# A minibinder against NADH dehydrogenase [ubiquinone] 1 alpha subcomplex subunit 2

The surface this binder covers is made mostly of beta strands and loops. The strands display several arginines and a glutamate, while the loops supply prolines, phenylalanines, glycines and another glutamate. It belongs to NADH dehydrogenase [ubiquinone] 1 alpha subcomplex subunit 2, an accessory subunit of mitochondrial complex I.

Target sequence: MAAAAVVRGIGSNLSKHLREVRLHLCQRSAASQGTRDFIEQHYVTLKKANPEFPILIRECSGVQSTLWARYGFGKEHSVSLDNMNVDQVAKALESVVNAKP

The 63-residue starting binder: GILRIDFWVEKKEYFLYFDLDTGNFYFKEDGKKKEKISFKEFIKLFNKISKIPGIKIDITLIN

Folding the sequences together gives this model.
Amino acid sequence: MAAAAVVRGIGSNLSKHLREVRLHLCQRSAASQGTRDFIEQHYVTLKKANPEFPILIRECSGVQSTLWARYGFGKEHSVSLDNMNVDQVAKALESVVNAKP
Amino acid sequence: GILRIDFWVEKKEYFLYFDLDTGNFYFKEDGKKKEKISFKEFIKLFNKISKIPGIKIDITLIN
């Protein structure tokens, strides 16, 4: 499914179960390209639909691309985004948005 | 931006908000409506909730 459609489906629902999302990525690596593309193409749409939800971007040289989801009561889960394209990154986000902790 | 303070213990979770752009304060208990509060009530709630035994606190700046 195309990333834009996934992002539209998420809409304003980022905070349903989540308290925070962090995206860790490398600024330059090929393995993080899908994550960088996702941020460039869809971050603003997500932020506008979820203005009070923290979406944190952590860029660091040489790091694996990782989606960190924080739920209530401090519970966290991570998903590797390495070598994913933009559509796969969108689906990973959708998965953590819909997951129940 | 908005400063959000998350508090949790056992099965209870609370949020205090300070909207840096408007100067407004809010309080939310998990499962209940977010309500606008005064600065005085914000301080009172912060002090009360932060003293709960076992309370965990996390602070996030939302841009």

Every structure and outcome here comes from a prediction model, and no binding has been measured. Each step makes one or more swaps in the parent sequence, meaning the best design so far, and is compared with it.

## Step 1: Lys12Phe

Binder Lys12 sits in a loop and grazes target Phe73. Swapping it for phenylalanine is predicted to be harmless, and the parent sequence stays as it is. The new ring also only skims Phe73, so it apparently adds no useful aromatic packing.

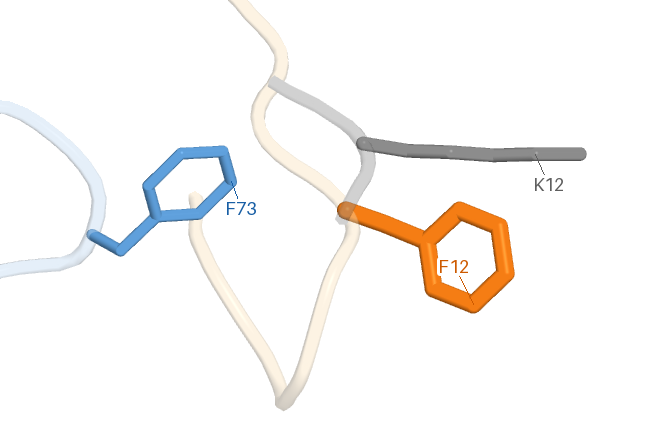
Lys12Phe near target Phe73, with the old side chain gray, the new one orange and the target's residues blue. The close-ups each come from a single predicted structure, whose polar contacts are dashed; the discussion ignores those that don't recur across predictions.

## Step 2: Glu13Val

On the binder's second strand, Glu13 forms a salt bridge with target Arg19 and rests against target Gly72 and Phe73. Valine comes out behind in the prediction and is dropped. The model cannot place this variant reliably, plausibly because a short, uncharged side chain cannot pair with the arginine.

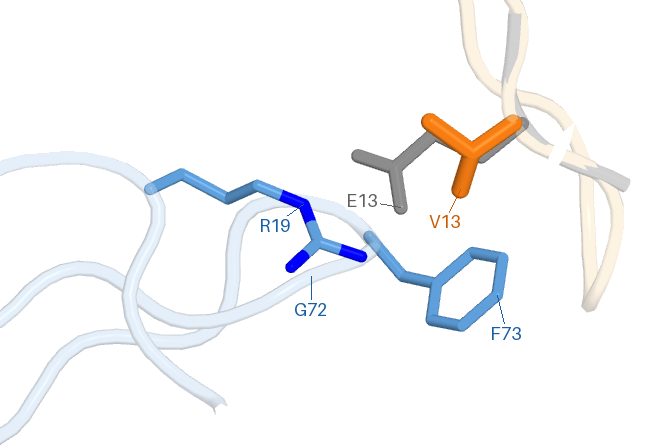
Glu13Val laid onto the parent's pose, with target Arg19, Gly72 and Phe73.

## Step 3: Thr60Leu

Thr60, on the binder's fourth strand, lies against target Pro54. Leucine is predicted to improve binding and enters the parent sequence. It touches the same proline, and its longer hydrocarbon chain probably covers the nonpolar ring better.

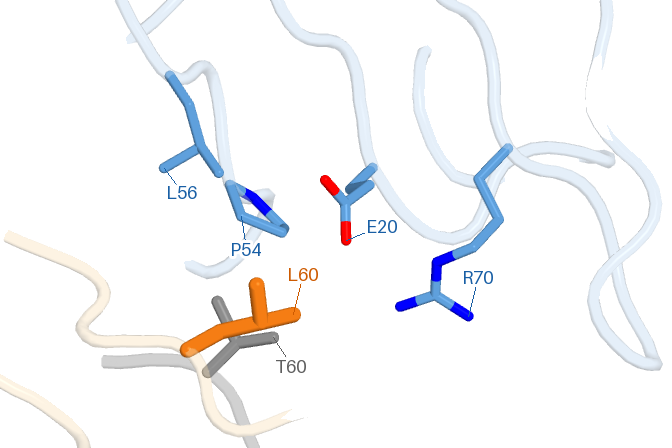
Thr60Leu with target Glu20, Pro54, Leu56 and Arg70.

## Step 4: Leu60Lys

Lysine now replaces the binder leucine resting on target Pro54. The two come out level in the prediction, so leucine stays. Lys60 keeps the proline contact and forms a salt bridge with target Glu20, but also approaches the positive target Arg70. Its long stem may stand in for leucine while the charge effects cancel.

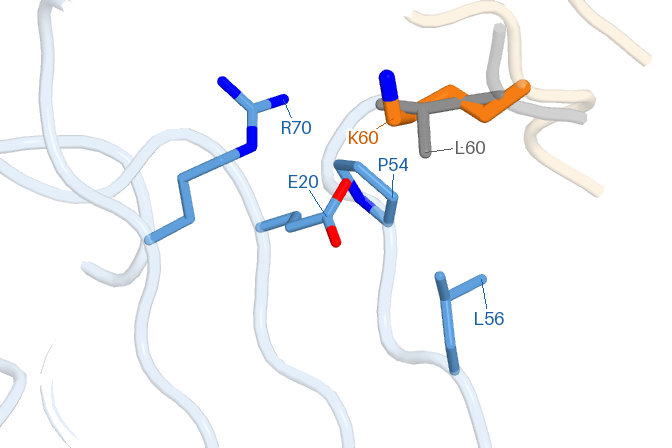
Leu60Lys with target Glu20, Pro54, Leu56 and Arg70.

## Step 5: Val9Thr

Binder Val9 is a loop residue with no consistent target contact. The swap to threonine is predicted to be helpful and is carried forward. Thr9, similar in shape but bearing a hydroxyl, only brushes target Phe73, which is too little to explain the gain.

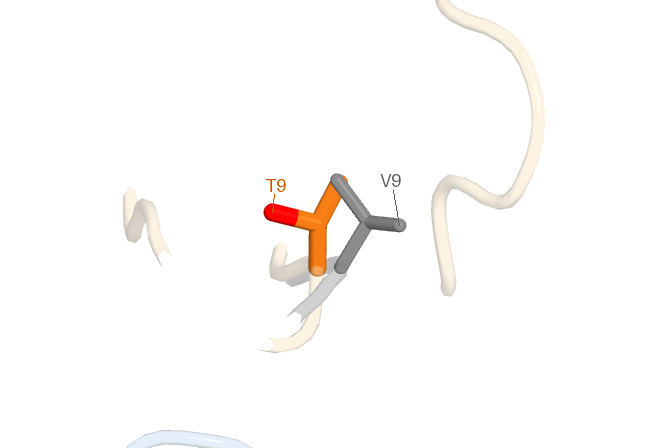
Val9Thr, with no target residue close enough to be drawn.

## Step 6: Asp58Leu

Asp58, on the binder's fourth strand, holds its negative charge near that of target Glu20. Leucine comes out ahead in the prediction and is kept. It makes only light contact with target Glu20 and Arg70, so relief of repulsion is a likelier cause than new packing. Binder Trp8 also gains a hydrogen bond to the backbone of target Phe73.

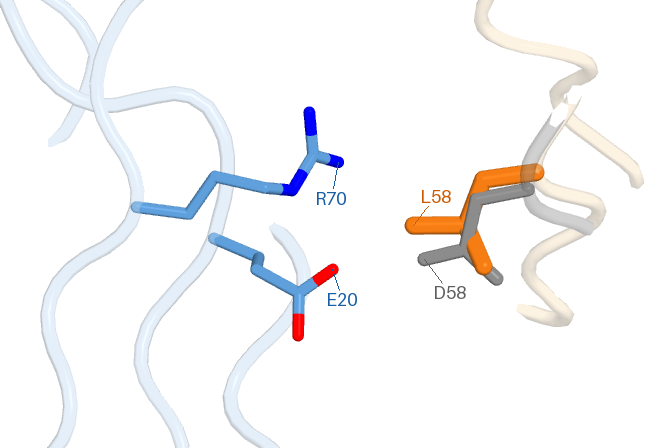
Asp58Leu with target Glu20 and Arg70.

## Step 7: Glu10Lys

This swap reverses the charge of binder Glu10, a loop residue that just reaches target Phe73. Predicted binding is about the same, and glutamate remains. Lysine's contact with Phe73 is equally faint, suggesting that charge matters little at this edge.

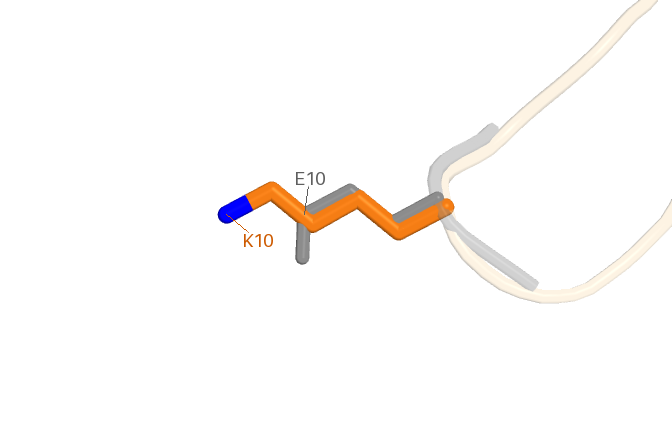
Glu10Lys, with no target residue near enough to show.

## Step 8: Arg4Lys

On the binder's first strand, Arg4 hydrogen-bonds to the backbone of target Arg19, leans on target Pro54 and lies near the like charge of target Arg70. Lysine is predicted to be harmless but is not adopted. It merely grazes target Arg19 and Glu52, while binder Ile62 gains contact with target Phe53. That packing and reduced repulsion may offset the lost contacts.

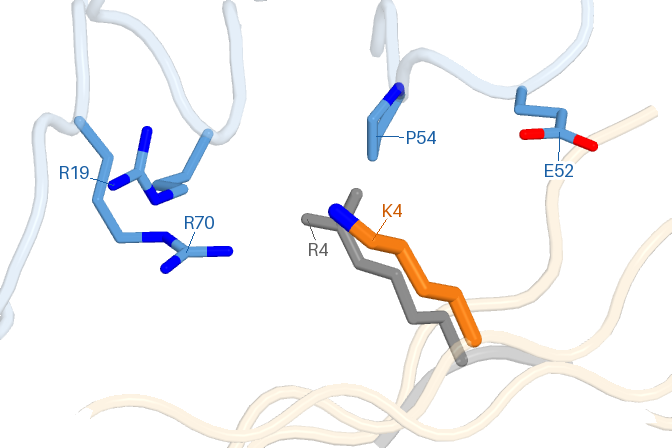
Arg4Lys with target Arg19, Glu52, Pro54 and Arg70.

## Step 9: Glu13Lys/Lys34Ala

Binder Glu13 pairs with target Arg19, lies against target Gly72 and Phe73, and hydrogen-bonds to the latter's backbone. Lys34, in a binder loop, forms a salt bridge with target Glu52. Together, the swaps are predicted to impair binding severely, and both are discarded. No reliable bound arrangement emerges. Lysine facing Arg19 is probably repelled, but two salt bridges are removed at once, so the blame cannot be divided.

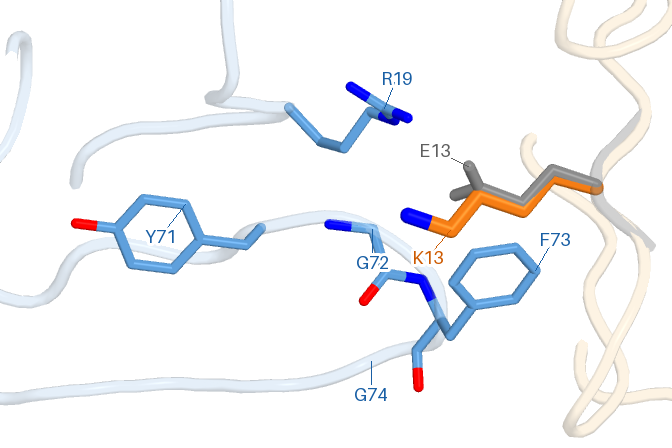
Glu13Lys laid onto the parent's pose, with target Arg19 and Tyr71 through Gly74.

## Step 10: Asp30Leu/Leu58Arg

Asp30, in a binder loop, skims target Phe73, while binder Leu58 lightly touches target Glu20 and Arg70. The double swap comes out ahead in the prediction, and both changes join the parent sequence.

Leu30 now packs against Phe73, a natural partner for a hydrophobic side chain. Binder Arg58 lies against Glu20 and forms a salt bridge with it, despite the target's nearby Arg22, Arg58 and Arg70. Binder Trp8 gains packing against Arg70 and loses its hydrogen bond to the Phe73 backbone. Either swap, or both, could account for the gain.

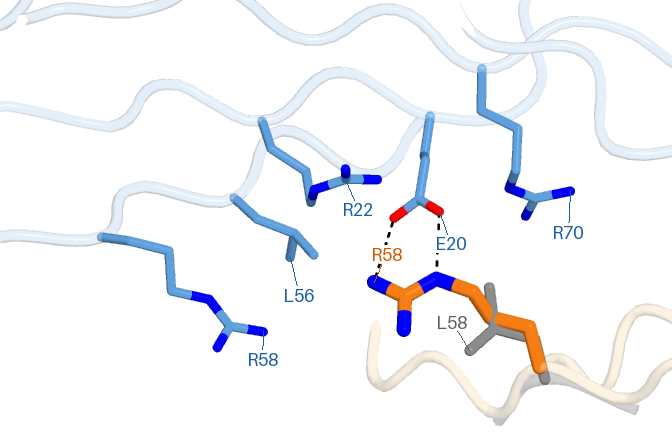
Leu58Arg with the target's Glu20, Arg22, Leu56, Arg58 and Arg70.

## Step 11: Glu13Asp

Aspartate keeps the charge of binder Glu13 but shortens its reach toward target Arg19, Gly72 and Phe73 by one carbon. The variant falls far behind in the prediction and is set aside. Asp13 still pairs with Arg19 and adds a salt bridge to target Arg70, but its contacts with Gly72 and Phe73 vanish, and binder Leu60 leaves target Pro54. The binder seems to shift to accommodate the shorter acid, sacrificing packing.

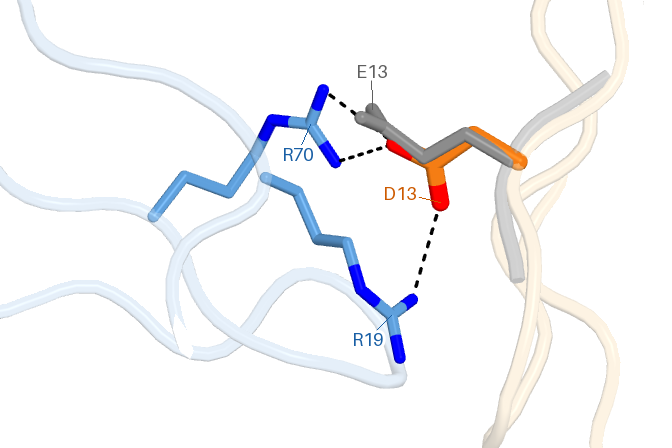
Glu13Asp with target Arg19 and Arg70, the parent laid onto the new pose.

## Step 12: Asn63Gln

The binder's terminal residue, Asn63, brushes target Lys47 and Pro51. Lengthening it to glutamine is predicted to be neutral, so asparagine stays. Gln63 retains only a faint contact with Lys47, as might be expected of a loosely held chain end.

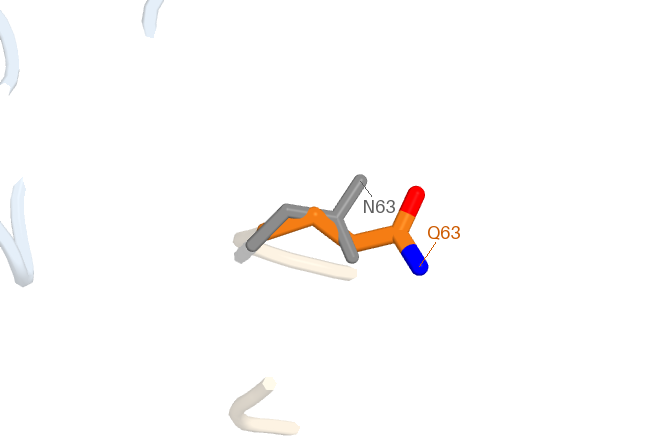
Asn63Gln, with no target residue within drawing range.

## Step 13: Arg58Glu

Binder Arg58 pairs with target Glu20 amid three target arginines. Reversing its charge is predicted to be harmful, and the parent sequence is unchanged. Glu58 sits near the negative Glu20 and bridges to none of those arginines. As with the original aspartate, Glu20 appears to be the neighbor that counts.

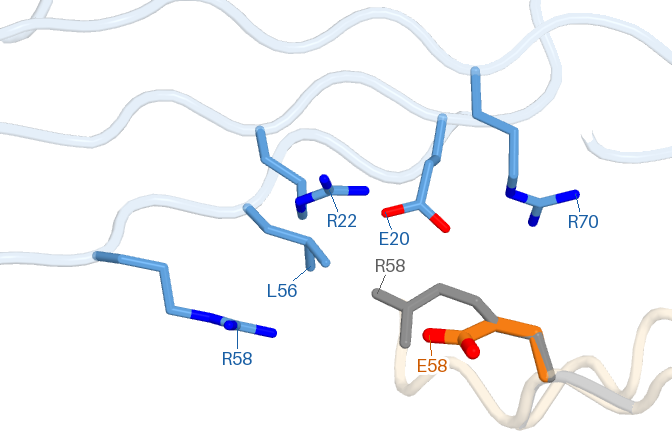
Arg58Glu with the target's Glu20, Arg22, Leu56, Arg58 and Arg70.

## Step 14: Arg58Tyr

Here a neutral aromatic residue replaces the binder arginine paired with target Glu20. Tyrosine comes out behind in the prediction, so arginine remains. Tyr58 hydrogen-bonds to Glu20 and packs against it and target Arg70. Binder Leu60 also reaches Glu20, and binder Trp8 trades its Arg70 contact for a hydrogen bond to the backbone of target Phe73. These contacts apparently do not make up for the salt bridge.

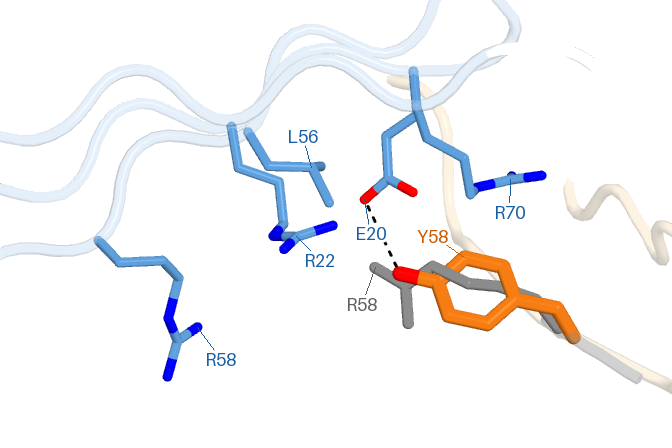
Arg58Tyr with the target's Glu20, Arg22, Leu56, Arg58 and Arg70.

## Step 15: Glu13Trp

Tryptophan takes the place of binder Glu13 against target Arg19, Gly72 and Phe73. The swap is predicted to be very harmful and is not kept. The model finds no dependable placement for the binder. The large ring cannot form the salt bridge and may also crowd the target loop.

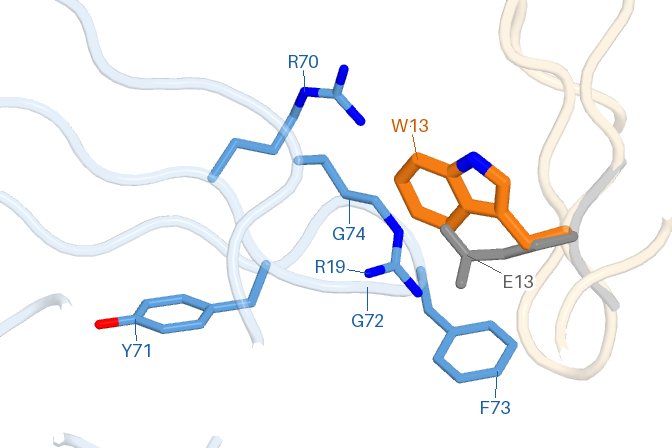
Glu13Trp laid onto the parent's pose, with target Arg19 and Arg70 through Gly74.

## Step 16: Phe15Ile

Phe15, on the binder's second strand, rests against target Arg19. Isoleucine leaves predicted binding about where it was, and phenylalanine stays. Ile15 has no lasting target contact, but binder Arg4 gains a hydrogen bond to the backbone of target Glu52, and binder Tyr17 packs against that same residue. These additions may compensate.

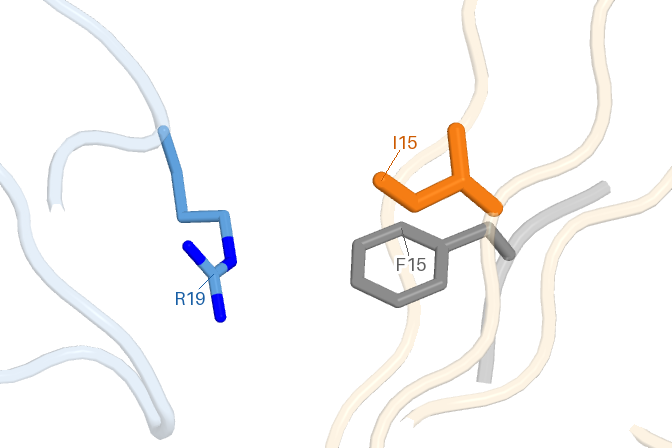
Phe15Ile with target Arg19.

## The resulting design

The best design is the one made in step 10, which differs from the start by Val9Thr/Asp30Leu/Asp58Arg/Thr60Leu. It comes out far ahead of the starting binder in the prediction, with a confidently modelled interface.

Final sequence: GILRIDFWTEKKEYFLYFDLDTGNFYFKELGKKKEKISFKEFIKLFNKISKIPGIKIRILLIN

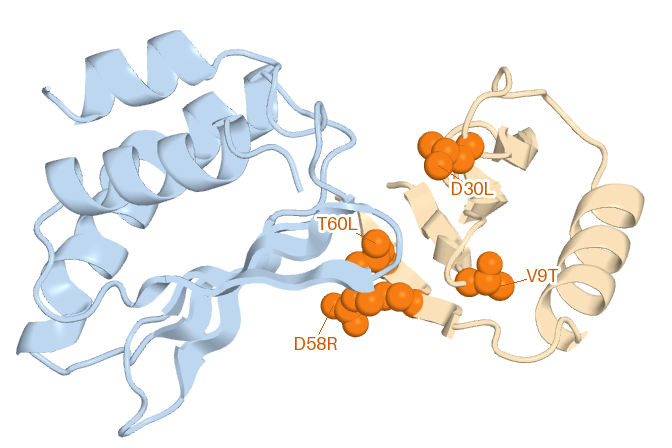
The final complex, with the target pale blue, the binder pale orange and side chains that differ from the start as orange spheres.

## What this target wants from a binder

The predictions most clearly favor glutamate at binder position 13, where it seems to have both the charge to pair with target Arg19 and the length to reach target Gly72 and Phe73. At binder position 58 they favor arginine facing target Glu20 over glutamate or tyrosine. At position 60, a long aliphatic stretch against target Pro54, from leucine or lysine, is preferred to threonine.

Threonine is favored at binder position 9 for reasons the contacts leave unclear. Binder Leu30 fits against target Phe73, though its effect is never isolated. Binder positions 4, 10, 12, 15 and 63 each tolerate the one swap tried. The binder's Ile2, Asp6, Trp8, Lys34 and Ile62 complete the modelled interface, but none is tested alone.

The predictions argue against an acid at binder position 58, despite the target arginines around it, and against replacing binder Glu13, even with a residue as similar as aspartate.